# Side-chain replacements in a minibinder against coenzyme PQQ synthesis D

The target was coenzyme PQQ synthesis D from Bacillales: MTKLQHQTLKRQENIETAELDGEWVLLNIETHSITKLNELGGSIWTLLEKYPTIPELTDQIVAEYGVDRTMVEQDIHLFVTELIGVGLLQYA

The starting binder had 65 residues: PPYIYHTHYPLKGLKGLSPEDIKKFLKAAFKYIKENFPEEEIKKTKKEGKELTEEDVDKILKEIQ

Here is the predicted structure of the unmutated complex.
């Protein structure tokens, strides 16, 4: 369903973050879990504040890396889906 | 193309922390994970990491005291 990929994403409340050497860790205080992100994952996490939809995130990554948009969108869609599954993101 | 990957670590035995201690805990946990879960696990593209046991969490908590 193409409408879902344009929905606004919202970071869950009660997420604490820390960054070290370009990598990120996110603590979900509610579920008592830590998720470690690589550098690109952390960049996307920070971009969500300003660009909270999959198309917007995709455009930012394509602009920075100059890579195929369809591949980036698929990768971001999978990433978003997985972060929703572990309780870090939700559709607003 | 660049790769996006993440690893999820469930925690056992974590109890409520003061707001001041939450950030300290997270930084100590990050160091603990890097030291105790070798880079070969970190280099895998799979999202599943090892569960941090009550013993692991207790060690991390001692680092922030």
């Amino acid at each position: 369903m193409t409408k879902l990929q344009h929905q606004t994403l919202k970071r869950q409340e009660n997420i604490e973050t820390a960054e070290l050497d370009g990598e990120w860790v996110l603590l979900n205080i509610e579920t008592h879990s830590i998720t470690k992100l690589n550098e690109l994952g952390g960049s996307i996490w920070t971009l969500l504040e300003k660009y909270p939809t999959i198309p917007e995130l995709t455009d930012q990554i394509v602009a920075e890396y100059g890579v195929d948009r369809t591949m980036v969108e698929q990768d971001i869609h999978l990433f978003v889906t997985e972060l929703i599954g572990v309780g870090l993101l939700q559709y607003a | 193309p660049p790769y996006i990957y993440h690893t999820h670590y469930p925690l056992k035995g974590l109890k409520g922390l003061s707001p001041e201690d939450i950030k300290k805990f997270l930084k100590a946990a990050f160091k603990y994970i890097k030291e105790n879960f070798p880079e070969e696990e970190i280099k895998k593209t799979k999202k599943e990491g090892k569960e941090l046991t009550e013993e692991d969490v207790d060690k991390i908590l001692k680092e922030i005291q």

The site centred on an exposed strand edge, where target residues His32 to Asn38 made backbone hydrogen bonds with the binder's first strand and adjoining loops. At one end, the binder's N-terminus lay against target helices bearing Leu40, Tyr65 and Met71. The binder's first helix covered a sheet surface formed by target Ala18, Leu20, Val25, Leu27 and Ile34.

All structures and effects on binding were computed rather than measured. Each step was compared with the parent, the best design up to that point.

## Step 1: Gln9, Ile23 and Lys33

Changing tyrosine 9 to glutamine, lysine 23 to isoleucine and isoleucine 33 to lysine seemed to hurt predicted binding severely. In the parent, Tyr9 and Ile33 contacted target Ile34, and Lys23 formed a salt bridge with target Glu16. The variant could not be placed reliably, so a penalty for putting charge beside target Ile34 was only one possible explanation.

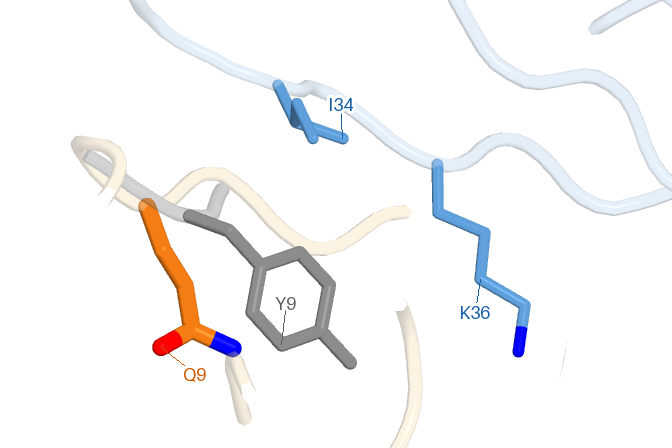
Binder tyrosine 9 (gray, old) to glutamine (orange, new), with target Ile34 and Lys36 in blue. These views use one predicted model apiece and draw its polar contacts as dashes; a bond that most other predictions lack is treated as absent in the text.

## Step 2: Thr9 and Arg30

With tyrosine 9 to threonine and phenylalanine 30 to arginine, predicted affinity came out far behind the parent's. Binder Phe30 had covered target Leu20, Glu23, Val25 and Lys36. Arginine may have suited this partly hydrophobic patch poorly, although no dependable complex emerged to show it.

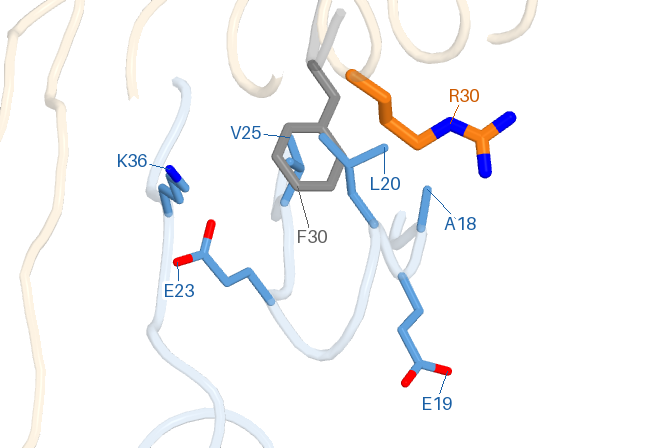
Phenylalanine 30 to arginine, near target Leu20, Glu23, Val25 and Lys36.

## Step 3: Leu2 and Gln8

On changing proline 2 to leucine and histidine 8 to glutamine, modelled affinity slipped. The binder shifted, and its Leu2 took over contacts with target Leu40 and Ile44 from its Ile4. Binder Gln8 bonded to the backbone of target Thr31, whereas the histidine had bonded to target Thr35. The new contacts apparently displaced old ones instead of supplementing them.

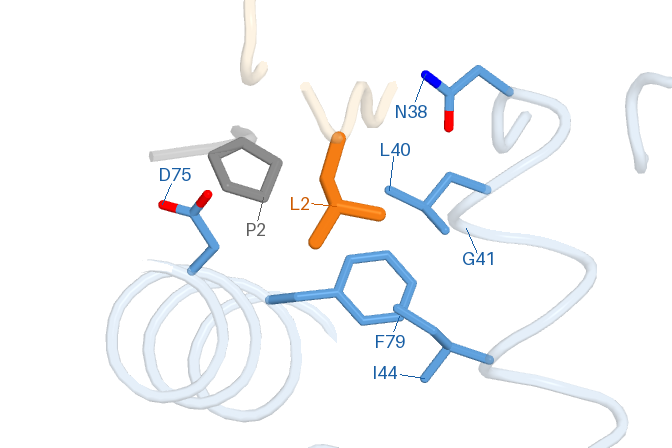
Proline 2 to leucine, with the parent overlaid on the variant, near target Leu40, Ile44, Asp75 and Phe79.

## Step 4: Ser7 and Glu8

Threonine 7 to serine with histidine 8 to glutamate was expected to weaken binding. In the parent, Thr7 paired with the backbone of target Lys36, and His8 contacted target Thr35 and Val86. A carboxylate may have been unwelcome beside that valine, but the variant's placement was uncertain.

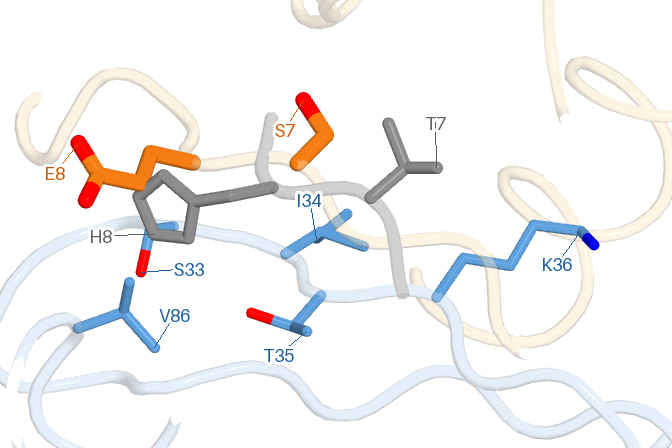
Histidine 8 to glutamate and threonine 7 to serine, overlaid on the parent's pose, near target Thr35, Lys36 and Val86.

## Step 5: Phe33 and Arg47

Isoleucine 33 to phenylalanine and lysine 47 to arginine were together expected to lower affinity. Binder Arg47 gained salt bridges to target Asp75 and Glu82. However, binder residue 33 left target Ile34 and only grazed Lys36, while binder Pro2 and Leu14 also lost packing. The exposed ion pairs evidently did not repay these losses.

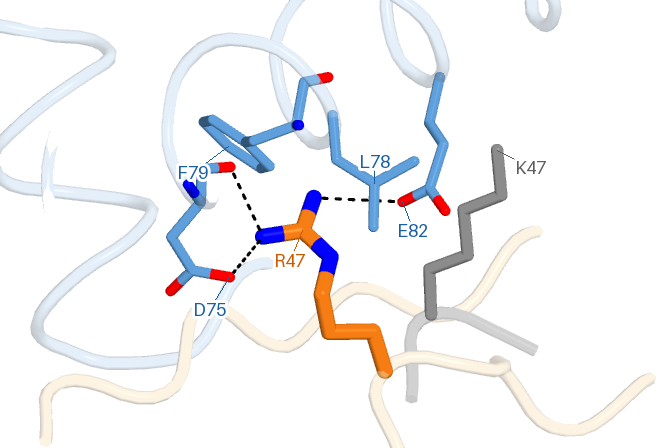
Lysine 47 to arginine, with the parent overlaid on the variant, near target Asp75, Leu78 and Glu82.

## Step 6: Tyr1, Ser7 and Asn23

Proline 1 to tyrosine, threonine 7 to serine and lysine 23 to asparagine amounted to a predicted improvement. The proline had touched only target Met71. The tyrosine also reached target Leu40, Ile61, Tyr65, Val67 and Val72 and hydrogen-bonded to Asp75, a good use of a hydrophobic ring with a polar tip.

Binder Ser7 kept its backbone bond, while Asn23 gave up the salt bridge to target Glu16. Filling the pocket was a plausible source of the gain, though no replacement was tested alone. This variant became the parent.

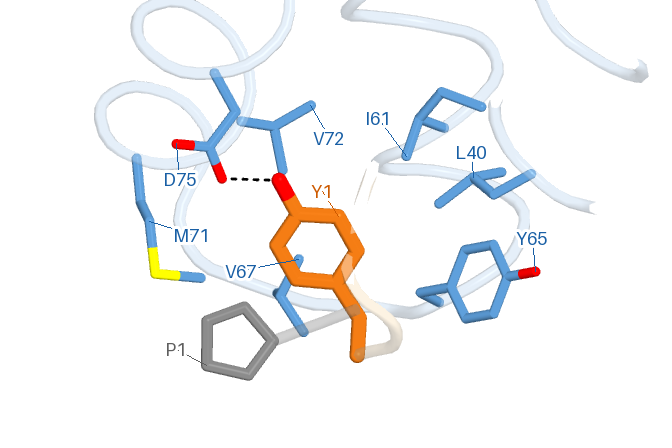
Proline 1 to tyrosine, among target Leu40, Ile61, Tyr65, Val67, Met71, Val72 and Asp75.

## Step 7: Asn5 and Gln11

Changing tyrosine 5 to asparagine and leucine 11 to glutamine appeared to hurt modelled binding greatly. Binder Asn5 preserved the contacts with target Asn38. Binder Leu11 had rested against target His32, Ser33 and Ile34, but glutamine reached only His32, suggesting that nonpolar cover of this strand mattered.

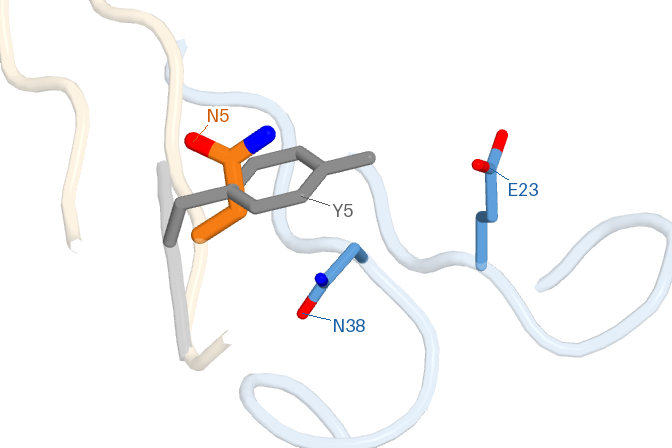
Tyrosine 5 to asparagine, with target Glu23 and Asn38.

## Step 8: Ile7 and Ile30

With serine 7 to isoleucine and phenylalanine 30 to isoleucine, computed affinity came out behind the parent's. Binder Ile7 kept the backbone pairing. Binder Ile30 retained target Leu20 and Val25 but exchanged Lys36 for Glu19, and binder His8 lost its bond to target Thr35. A branched side chain perhaps could not span the patch as the ring had.

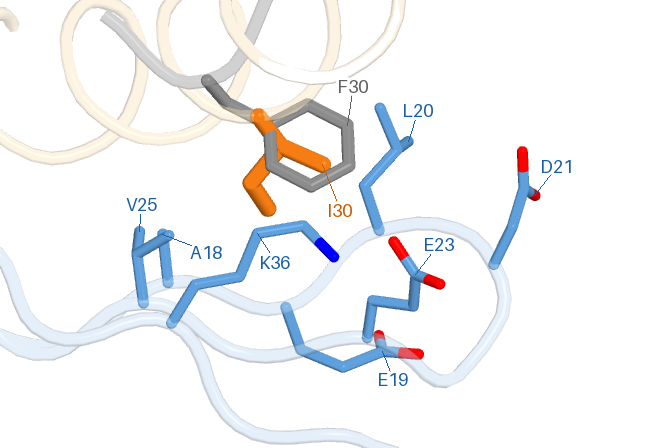
Phenylalanine 30 to isoleucine, near target Glu19, Leu20, Val25 and Lys36.

## Step 9: Gln6, Gln9 and Asn45

On changing histidine 6 to glutamine, tyrosine 9 to glutamine and threonine 45 to asparagine, predicted affinity fell steeply. Binder Gln6 touched target Phe79 but lost Glu82 and Leu83, and binder Asn45 lost target Leu78. Binder Gln9 kept its backbone bond, so lost side-chain packing seemed a likelier cause than broken strand pairing.

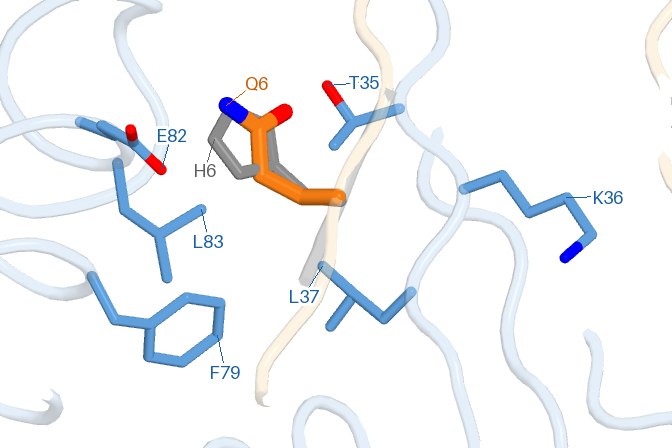
Histidine 6 to glutamine, near target Thr35, Phe79, Glu82 and Leu83.

## Step 10: Asn14 and Tyr33

Leucine 14 to asparagine with isoleucine 33 to tyrosine was expected to weaken binding sharply. In the parent, Leu14 lay against target His32, and Ile33 brushed target Ile34. Lost hydrophobic contact or crowding may have contributed, but no trustworthy structure was available to distinguish them.

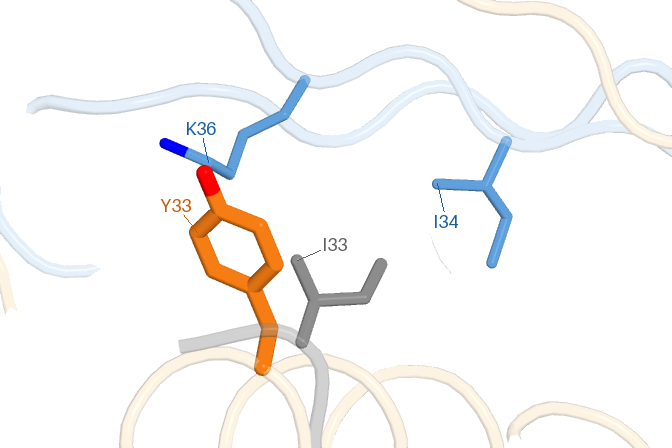
Isoleucine 33 to tyrosine, overlaid on the parent's pose, near target Ile34 and Lys36.

## Step 11: Glu22 and Phe29

Isoleucine 22 to glutamate and alanine 29 to phenylalanine were expected to lower affinity greatly. Binder residue 22 moved from target Glu16 to Ile29, possibly through repulsion between the glutamates. Binder Phe29 gained packing against target Val25 and Ile34, while binder His6 lost target Leu83. These contacts did not fully explain so large a decline.

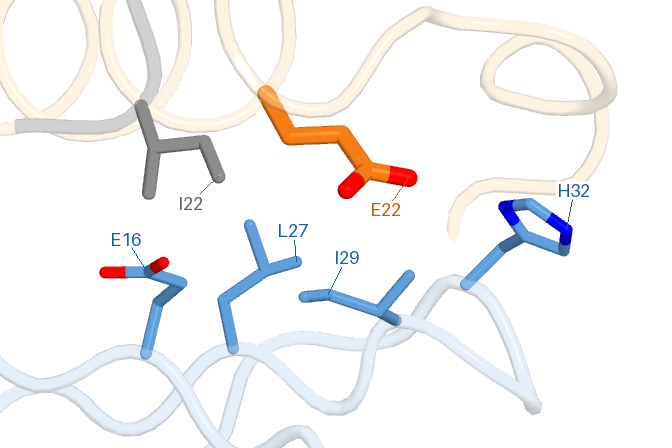
Isoleucine 22 to glutamate, near target Glu16, Leu27, Ile29 and His32.

## Step 12: Ile6 and Val7

Histidine 6 to isoleucine with serine 7 to valine was computed to be a probable impairment. Binder Ile6 gained target Leu37 and Phe79 but lost Leu83 and the hydrogen bond to Glu82. Binder Val7 stayed paired, while neighbouring His8 switched its bond from target Thr35 to Ser33. Either replacement could have been responsible.

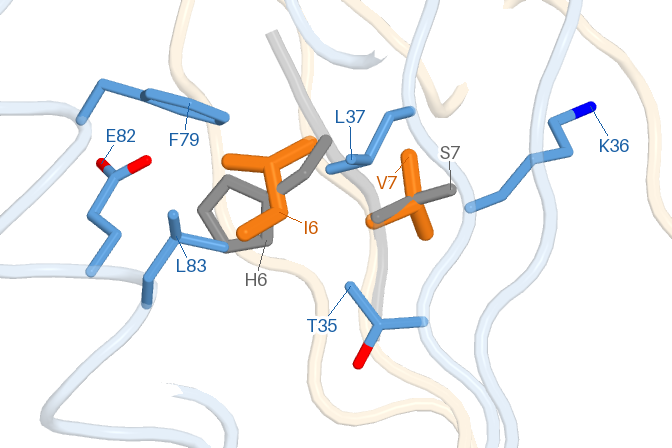
Histidine 6 to isoleucine and serine 7 to valine, near target Lys36, Leu37, Phe79 and Glu82.

## Step 13: Phe7, Tyr26 and Tyr27

Changing serine 7 to phenylalanine, leucine 26 to tyrosine and lysine 27 to tyrosine seemed to hurt predicted binding badly. Binder Leu26 had nestled among target Glu16, Thr17, Ala18, Val25, Leu27 and Ile34, with binder Lys27 against target Leu20. The rings may have been too bulky, although the variant had no reliable binding position to inspect.

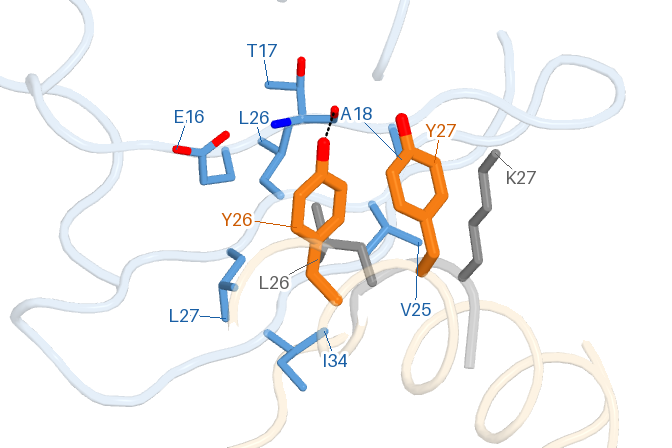
Leucine 26 to tyrosine and lysine 27 to tyrosine, near target Glu16, Ala18, Val25 and Leu27.

## Step 14: Phe14 and Leu47

With leucine 14 to phenylalanine and lysine 47 to leucine, predicted affinity came out ahead of the parent's. Binder Phe14 kept its contacts with target His32 and extended to Leu27, and binder Phe25 gained target Ile34. Binder residue 47 made no persistent contact before or after. Broader hydrophobic cover was a reasonable explanation, though an indirect effect of the new leucine remained possible. Both replacements were carried forward.

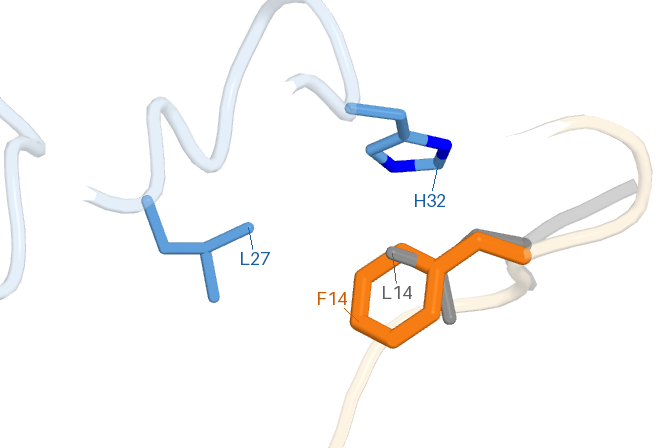
Leucine 14 to phenylalanine, beside target Leu27 and His32.

## Step 15: Ile6 and Asn16

On changing histidine 6 to isoleucine and glycine 16 to asparagine, modelled affinity climbed. Binder Ile6 added target Leu37 and Phe79 while retaining Thr35, Glu82 and Leu83, and binder Asn16 hydrogen-bonded to target His32.

Unlike in step 12, the parent's His6 had no hydrogen bond to lose, and its Ser7 stayed. Either this context or the new asparagine could have explained the different result. The variant became the parent.

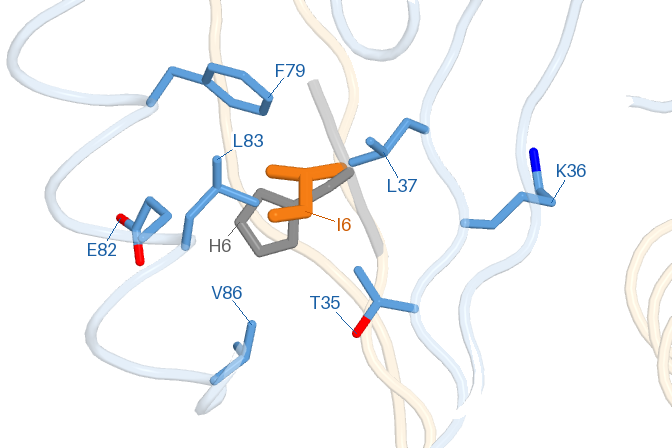
Histidine 6 to isoleucine, among target Thr35, Leu37, Phe79, Glu82 and Leu83.

## Step 16: Pro1, Phe3 and Pro26

Tyrosine 1 to proline, tyrosine 3 to phenylalanine and leucine 26 to proline were expected to weaken binding drastically. Binder Pro1 left the pocket between the target helices, while binder Phe3 kept its backbone bond to target Asn38. Binder Pro26 lost target Val25 and Leu27 and, lacking an amide hydrogen, may also have destabilized its own helix.

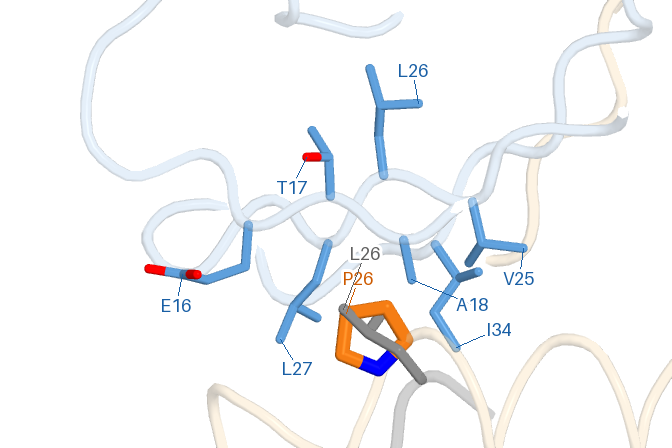
Leucine 26 to proline, near target Glu16, Ala18, Val25 and Leu27.

## The resulting design and the target's preferences

The best design came from step 15 and also carried the replacements of steps 6 and 14. It was predicted to bind far better than the starting binder.

Its sequence was: YPYIYISHYPLKGFKNLSPEDINKFLKAAFKYIKENFPEEEIKKTKLEGKELTEEDVDKILKEIQ

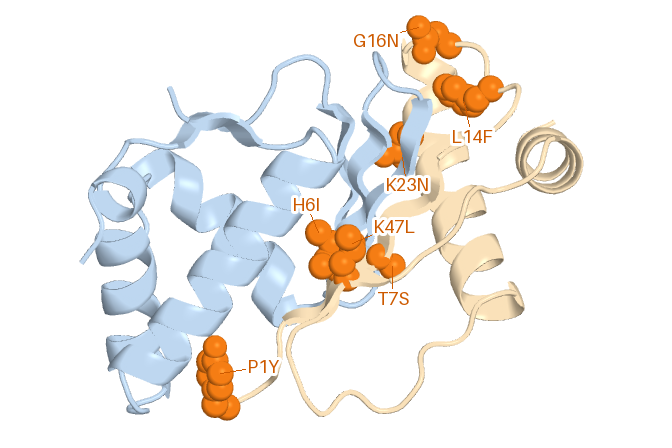
The final complex, with the target pale blue, the binder pale orange and side chains that differ from the start as orange spheres.

The predictions favored a binder strand paired through its backbone with target Ile34, Lys36 and Asn38, flanked by hydrophobic packing. Toward the target helices, the preferred binder offered a pocket-filling tyrosine at position 1, proline at 2, isoleucines at 4 and 6, and histidine at 8. Around target His32, it offered leucine at 11, phenylalanine at 14 and a hydrogen-bonding asparagine at 16. Its helix met the target sheet with aliphatic residues at 22, 26 and 33 and an aromatic ring at 30.

The predictions disfavored variants with polar or charged side chains at binder positions 11, 14, 22 or 30, tyrosine or proline at 26, or any tested replacement of Tyr9 or Ile33. Added salt bridges did not rescue a design that lost packing. Because replacements always came in groups, these preferences applied most securely to the combinations tested.